User: The target is the YlxP-like protein from Persephonella hydrogeniphila.

Target sequence: MIIGSIIFDFHIPYSNSLKEKRMVVRSVKEKLKSKFNVSVSEVGNQDLWQSAQIAVVTVAPDQKQVEKVMQNVINFVEANFPELHINIYKELI

Starting antibody Fv, numbered sequentially along each chain: VH: EVQLQQSGAELVKPGSSVKISCKTSGDTFTDYPINWVKQSHGKSLEWIGNIYPKYGVTRYNQKFKGKATLTVDKSSSTAYIQLNSLTSEDSAVYYCARRGDDDDPYTVLYFAYWGQGTTLTVSS VL: DIVMTQSPASLSASVGDTVTITCRASEFISDFLTWYQQKQGGSPQLLVYAASNLADAVPSRFSGSGSGTQFSLKINRLQPEDFGTYYCQHYMNGLFAFGGGTKLEIK

This is the structural model for those sequences.
């Protein structure tokens, strides 16, 4: 069993309120849960208007399968949220 | 049906600038990034960068920073690439391209729609 | 950066032949590999995505295979309309990279 963890640091340049930021975060979380077998949570920057930190966790039998899922999650976020500036931190456990 | 229509061929002198346009048919222009690709001498392809029209967010291949500037005009559904300080090495065919409409994780991997290309010749 | 090495650079074949074009990645890229066809005077057109999935309207005589670092595009029963240049492409983390291309000439 291998566990994959992704931390997305999002910068949301057009957001001008905490309400606008939360709408973006909710959209990211809902789309990821609908498309992948993953656990998703906002884990940092909850009080910032233009920044959000979102964790995504997945599990698979081996490292190659986990890395494929993790890269597909990254590709999906980049494709469906092209307006976001993204820093990505990955870890296998 | 999505179609990307590019401006016509350009013949320019070294040191000048040029602006190439890419007009998108339909009402999905703001929904997807427009990508630009350079094809040198009929063979090698290089990704230049893209622009997301809704917010004007750009990404550039490091190789083309300072050479290329990407912009959009949302009212005309048109994307632009401006190339500065032209040299003979900038002579190429330039394409605009766009991903497919699906929200599948694989759709970001490829360009489903391509413009017809714009030939740029930089000649002294 | 991931380098895509495509071979052969050019290839001559007769109508009816079976040809194979290869693409090698400098690092493991799973199945995140795309193939394009560019006919003379035209734009690149999608053939294969995710290493082995044929795009819509692509004839079944085309097939893609491979995973990891080694990929192939196979064309069975080569037709006159198949001549042109073929490119592999990789996407990773916001960056696109193309192979050098394979020019297929039909004799």
């Amino acid at each position: 069993m291998i566990i994959g963890s992704i931390i997305f640091d999002f910068h949301i340049p057009y957001s001008n309120s905490l309400k606008e930021k939360r709408m973006v975060v909710r959209s990211v979380k809902e789309k990821l849960k609908s498309k992948f077998n993953v656990s998703v949570s906002e884990v940092g920057n909850q009080d910032l208007w233009q920044s959000a930190q979102i964790a995504v966790v997945t599990v698979a039998p081996d490292q190659k399968q986990v890395e494929k899922v993790m890269q597909n999650v990254i590709n999906f976020v980049e494709a469906n949220f092209p307006e976001l500036h993204i820093n990505i931190y990955k870890e296998l456990i | 049906e999505v179609q990307l229509q590019q401006s016509g061929a350009e013949l320019v002198k070294p040191g000048s600038s040029v602006k190439i346009s890419c007009k998108t048919s339909g009402d999905t222009f703001t929904d997807y990034p427009i990508n630009w690709v350079k094809q040198s001498h009929g063979k090698s392809l290089e990704w230049i960068g893209n622009i997301y029209p809704k917010y004007g967010v750009t990404r550039y291949n490091q190789k083309f920073k300072g050479k290329a500037t990407l912009t959009v005009d949302k009212s005309s559904s048109t994307a632009y690439i401006q190339l500065n300080s032209l040299t003979s090495e900038d002579s190429a065919v330039y394409y605009c391209a766009r991903r497919g409409d699906d929200d599948d994780p694989y759709t970001v991997l490829y360009f489903a729609y391509w413009g017809q290309g714009t030939t740029l010749t930089v000649s002294s | 950066d991931i380098v895509m090495t495509q071979s052969p650079a050019s290839l001559s074949a007769s109508v009816g032949d079976t040809v194979t074009i290869t693409c090698r990645a400098s690092e493991f890229i799973s199945d995140f590999l795309t193939w394009y066809q560019q006919k003379q005077g035209g734009s690149p057109q999608l053939l294969v995505y995710a290493a082995s999935n044929l795009a819509d309207a692509v004839p079944s005589r085309f097939s893609g295979s491979g995973s990891g670092t080694q990929f192939s595009l196979k064309i069975n029963r080569l037709q006159p309309e198949d001549f042109g240049t073929y490119y592999c492409q990789h996407y990773m983390n916001g960056l696109f990279a193309f192979g050098g291309g394979t020019k297929l000439e039909i004799k």

Advisor: All structures and effects on binding described here come from computation, not from laboratory measurement.

User: What does H:Leu109→Asn do to the starting design, our reference?

Advisor: It is predicted to be harmless, with no clear gain. H:Leu109, in CDR-H3, only grazes the target's Asn75, whereas asparagine hydrogen-bonds to it. Three contacts disappear, perhaps offsetting that bond: H:Pro33 with Pro82, H:Tyr52 with Glu83, and L:Asn93 with Gln71 (unprefixed residues are the target's). The reference stays.

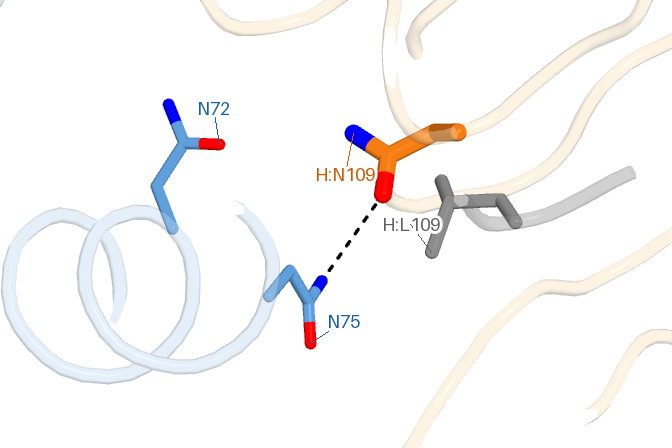
H:Leu109→Asn near Asn72 and Asn75, with the old side chain gray, the new one orange and target residues blue. Only one of the repeated predictions is pictured each time, with dashes for its possible hydrogen bonds; a bond that most other predictions lack is treated as absent in the text.

User: What about H:Pro105→Leu?

Advisor: The design ranks about the same. This CDR-H3 proline rests against Phe36, and leucine reaches Lys35 and Phe76 too. The wider nonpolar contact brings no evident benefit, so proline remains.

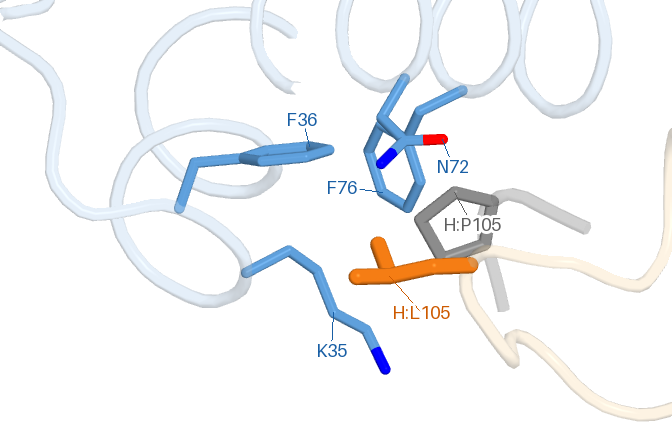
H:Pro105→Leu with Lys35, Phe36, Asn72 and Phe76.

User: And L:Asp31→Ala?

Advisor: The modelled interaction gets weaker. The aspartate in CDR-L1 forms a salt bridge with Lys68, while the short, uncharged alanine makes no lasting target contact. Losing the charge pair is the likely cost, and aspartate is retained.

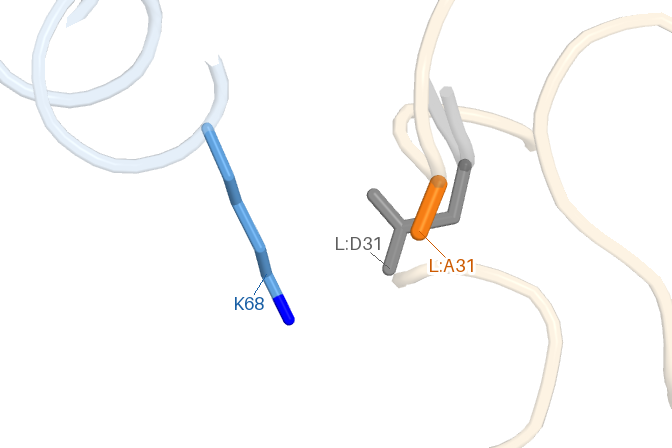
L:Asp31→Ala beside Lys68.

User: How does H:Val108→Pro fare?

Advisor: Predicted binding is essentially unchanged. The CDR-H3 valine lies against Asn75 and Ala79 on a target helix, and proline keeps only the Ala79 contact. Either compact, nonpolar side chain seems to serve, and the reference keeps valine.

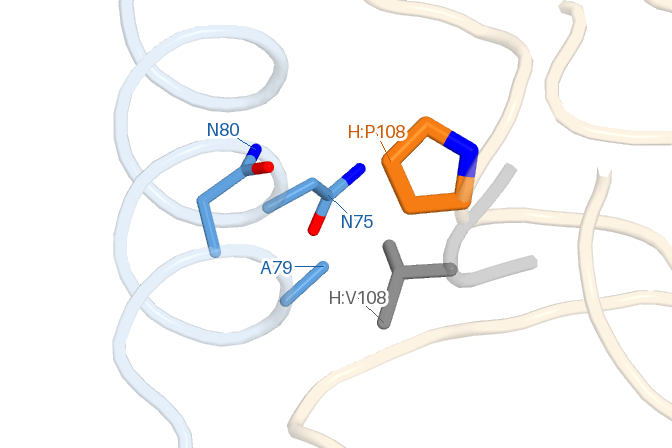
H:Val108→Pro with Asn75, Ala79 and Asn80.

User: What happens with H:Pro33→His?

Advisor: It ranks lower and is dropped. Both residues at this CDR-H1 position touch Pro82 in a target loop, but with histidine present, H:Val57 loses contact with Glu83. The larger ring may shift how the neighboring CDR-H2 sits.

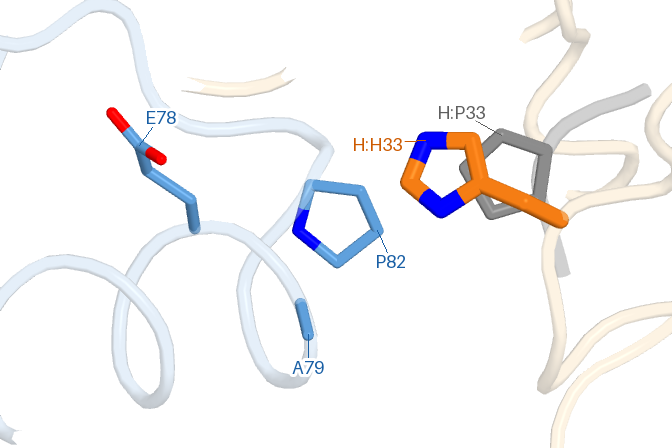
H:Pro33→His with Glu78, Ala79 and Pro82.

User: What comes of H:Tyr55→Phe + H:Tyr106→Arg?

Advisor: The pair leaves the ranking about level and is not adopted. In CDR-H2, phenylalanine meets Tyr14 and Glu83 as tyrosine does, suggesting those contacts need no hydroxyl. H:Tyr106, in CDR-H3, brushes Lys68 and Asn72, and arginine brushes only Asn72. Meanwhile, H:Val57 replaces H:Pro33 as a contact for Pro82, and H:Tyr52 loses Glu83.

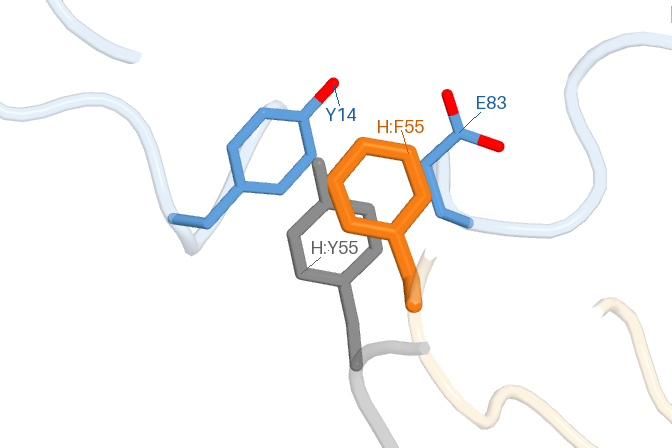
H:Tyr55→Phe with Tyr14 and Glu83.

User: And H:Pro33→Gln + H:Arg59→Lys?

Advisor: Together they are predicted to strengthen binding. Glutamine preserves the Pro82 contact and adds a hydrogen bond to the backbone of Ala79, which proline's side chain cannot donate. In CDR-H2, lysine gives up arginine's hydrogen bond to the Pro82 backbone and finds no stable partner. The flexible amide may suit this spot, but neither mutation is tested alone, so the credit belongs to the pair. Both enter the reference.

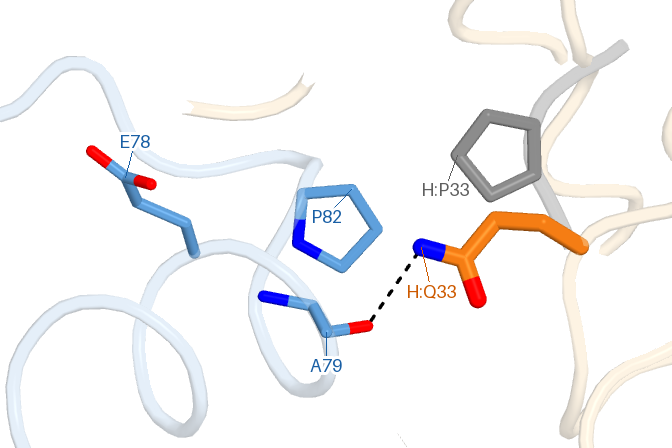
H:Pro33→Gln with Glu78, Ala79 and Pro82.

User: What is the effect of H:Tyr52→Trp + H:Tyr106→Gly?

Advisor: This step is predicted to be harmful. The CDR-H2 tyrosine covers Pro82 and Glu83, whereas the bulkier tryptophan meets Asn80 and Pro82. Glycine removes the faint contacts of H:Tyr106 with Lys68 and Asn72, although H:Pro105 gains one with Lys35. Either mutation could be responsible, and both tyrosines stay.

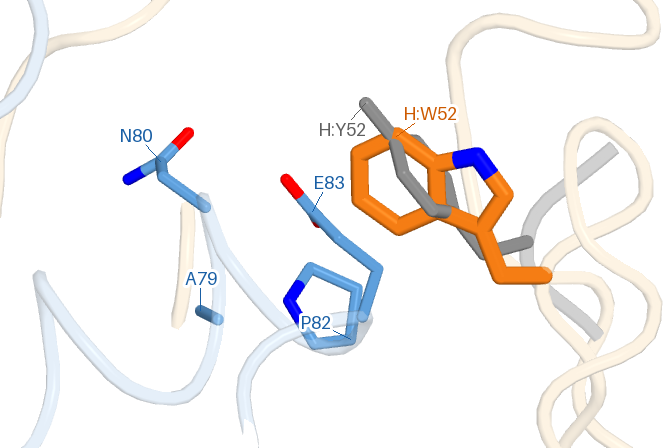
H:Tyr52→Trp with Ala79, Asn80, Pro82 and Glu83.

User: What about H:Tyr106→Ile alone?

Advisor: The modelled interaction weakens, so it is set aside. Isoleucine makes no consistent target contact, and a hydrogen bond from the L:Gly94 backbone to Glu78 also goes. Since tyrosine only skims Lys68 and Asn72, the effect may be indirect. With arginine tolerated in an earlier pair, a long side chain with a polar end may fit here.

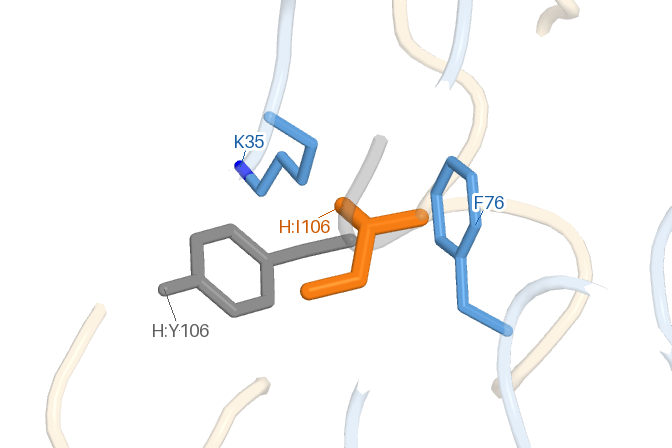
H:Tyr106→Ile with Lys35 and Phe76, the old binder overlaid on the new pose.

User: How does H:Arg99→Thr turn out?

Advisor: It ranks far lower and is discarded. In the reference, this CDR-H3 arginine hydrogen-bonds to Asn80. With threonine, the prediction cannot place the antibody reliably on the target, so there are no trustworthy new contacts to explain the drop.

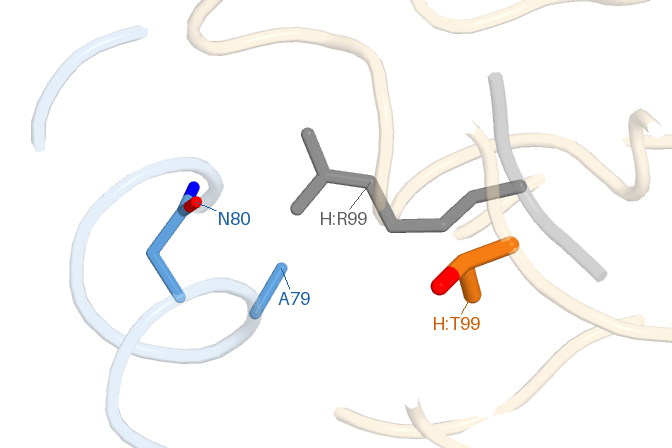
H:Arg99→Thr near Ala79 and Asn80.

User: And L:Phe96→Trp?

Advisor: That mutation is predicted to be helpful and joins the reference. Neither ring at this CDR-L3 position touches the target steadily, and two hydrogen bonds vanish: H:Gln33 to the Ala79 backbone, and the L:Gly94 backbone to Glu78. The contacts do not explain the gain, though the larger ring might support the binding loops from within.

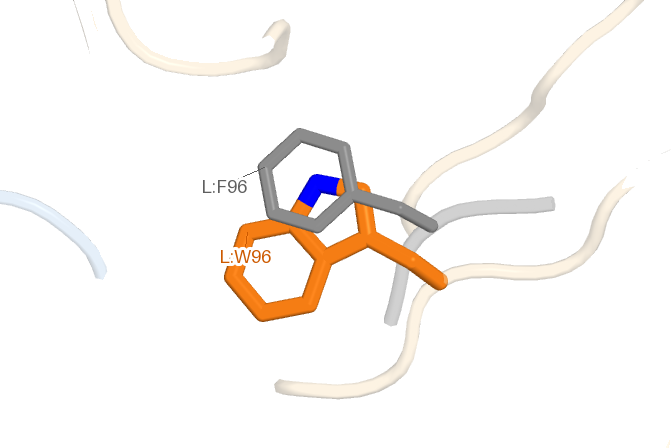
L:Phe96→Trp, with no target residue near enough to draw.

User: What does H:Val57→His + L:Tyr91→Asn do?

Advisor: It is predicted to weaken binding sharply. Histidine in CDR-H2 maintains valine's contact with Glu83. In CDR-L3, tyrosine lies against Asn75 and hydrogen-bonds to Glu78, while the shorter asparagine scarcely reaches Asn75 and misses Glu78. L:Asn93 regains a hydrogen bond to Gln71. Losing the tyrosine looks the likelier cause, but the pair cannot establish that. Neither is kept.

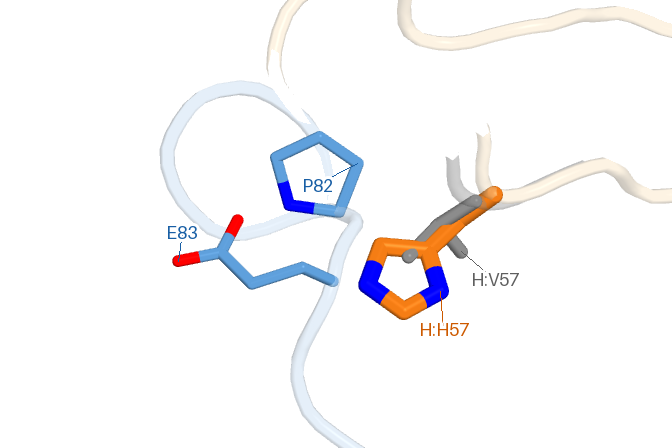
H:Val57→His with Pro82 and Glu83.

User: What about H:Leu109→Asn on the current reference?

Advisor: Here the modelled interaction gets stronger. Leucine now rests on Asn75, and asparagine replaces that contact with a hydrogen bond, pairing amide with amide. H:Pro105 gains contact with Lys35 and a backbone hydrogen bond to Asn72, and H:Arg99 settles against Ala79, while H:Tyr106 loses a hydrogen bond to Lys68. The same mutation is neutral in the starting design, so its value apparently depends on the surrounding residues. This becomes the reference.

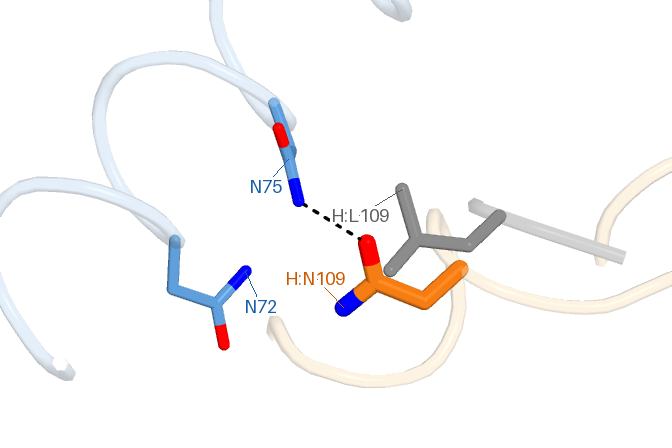
H:Leu109→Asn with Asn72 and Asn75.

User: And H:Tyr55→Trp?

Advisor: The design ranks lower, so tyrosine stays. Tryptophan touches the same Tyr14 and Glu83, but H:Pro105 loses Lys35. Given that phenylalanine is tolerated in an earlier pair, the double ring may be too bulky, although the local contacts show no clear reason.

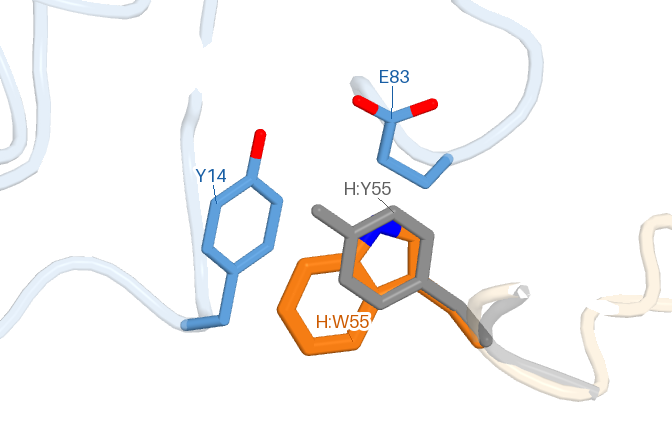
H:Tyr55→Trp with Tyr14 and Glu83.

User: What happens with H:Asp103→Gln + L:Phe32→Gln?

Advisor: The combination is predicted to weaken binding and is not carried forward. In CDR-H3, aspartate's salt bridge with Lys35 gives way to a backbone hydrogen bond. In CDR-L1, phenylalanine spans Lys68, Gln71 and Asn72, whereas glutamine only hydrogen-bonds to Asn72. H:Pro105 also loses its bond to Asn72. The new bonds seem a poor trade for a charge pair and a broad ring contact, though the two losses cannot be separated.

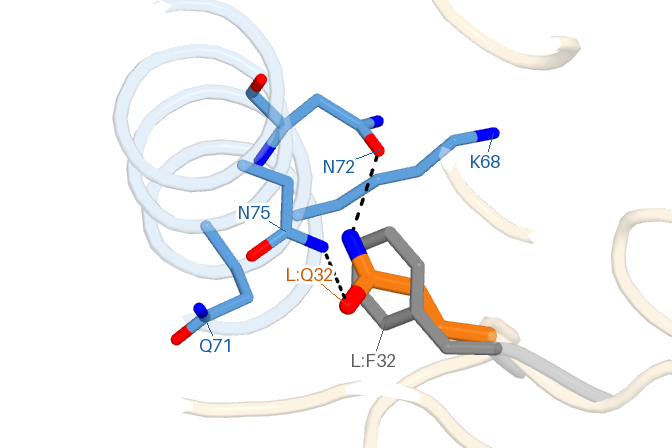
L:Phe32→Gln with Lys68, Gln71, Asn72 and Asn75.

User: How does H:Arg99→Ser fare?

Advisor: It is predicted to be harmless, and the reference is unchanged. Serine loses arginine's contact with Ala79, H:Gln33 recovers its hydrogen bond to that residue's backbone, and H:Tyr52 loses Glu83. Arginine therefore appears dispensable here. The earlier drop with threonine could reflect its branched shape or the different reference.

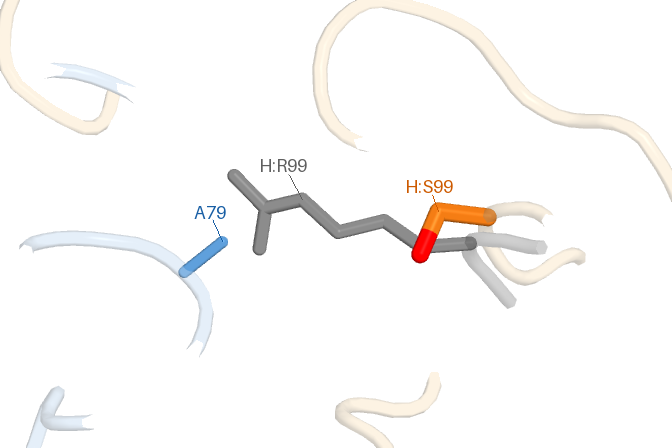
H:Arg99→Ser beside Ala79.

User: Which design is best overall?

Advisor: The one carrying H:Pro33→Gln + H:Arg59→Lys + H:Leu109→Asn + L:Phe96→Trp. It ranks far higher than the start, and its interface is predicted with confidence.

Final sequence: VH: EVQLQQSGAELVKPGSSVKISCKTSGDTFTDYQINWVKQSHGKSLEWIGNIYPKYGVTKYNQKFKGKATLTVDKSSSTAYIQLNSLTSEDSAVYYCARRGDDDDPYTVNYFAYWGQGTTLTVSS VL: DIVMTQSPASLSASVGDTVTITCRASEFISDFLTWYQQKQGGSPQLLVYAASNLADAVPSRFSGSGSGTQFSLKINRLQPEDFGTYYCQHYMNGLWAFGGGTKLEIK

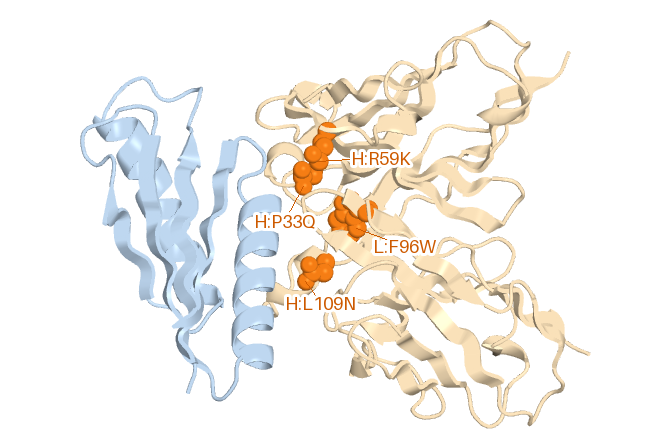
The whole final complex, with the target pale blue, the binder pale orange and side chains that differ from the start as orange spheres.

User: What does this target want from a binder?

Advisor: The predictions favor acidic residues opposite two lysines: L:Asp31 for Lys68 and, with evidence only from a paired step, H:Asp103 for Lys35. Along the helical surface they favor aromatic rings, with L:Phe32 across Lys68, Gln71 and Asn72, and L:Tyr91 on Asn75 with a hydrogen bond to Glu78. Both rings are likewise tested only in pairs. H:Asn109 offers Asn75 an amide partner, and nonpolar residues at H:105 and H:108 cover Phe36, Phe76 and Ala79.

At the target's loops, the preferred arrangement has H:Gln33, introduced with H:Lys59, against Pro82, and single aromatic rings at H:52 and H:55 over Pro82, Glu83 and Tyr14. Tryptophan is favored at L:96 despite having no steady target contact.

The predictions argue against removing the acidic charges or shrinking L:Phe32 and L:Tyr91. They also disfavor histidine at H:33, tryptophan at H:55, threonine at H:99 and isoleucine at H:106. An added contact is not enough by itself, so each mutation needs judging in the design that will carry it.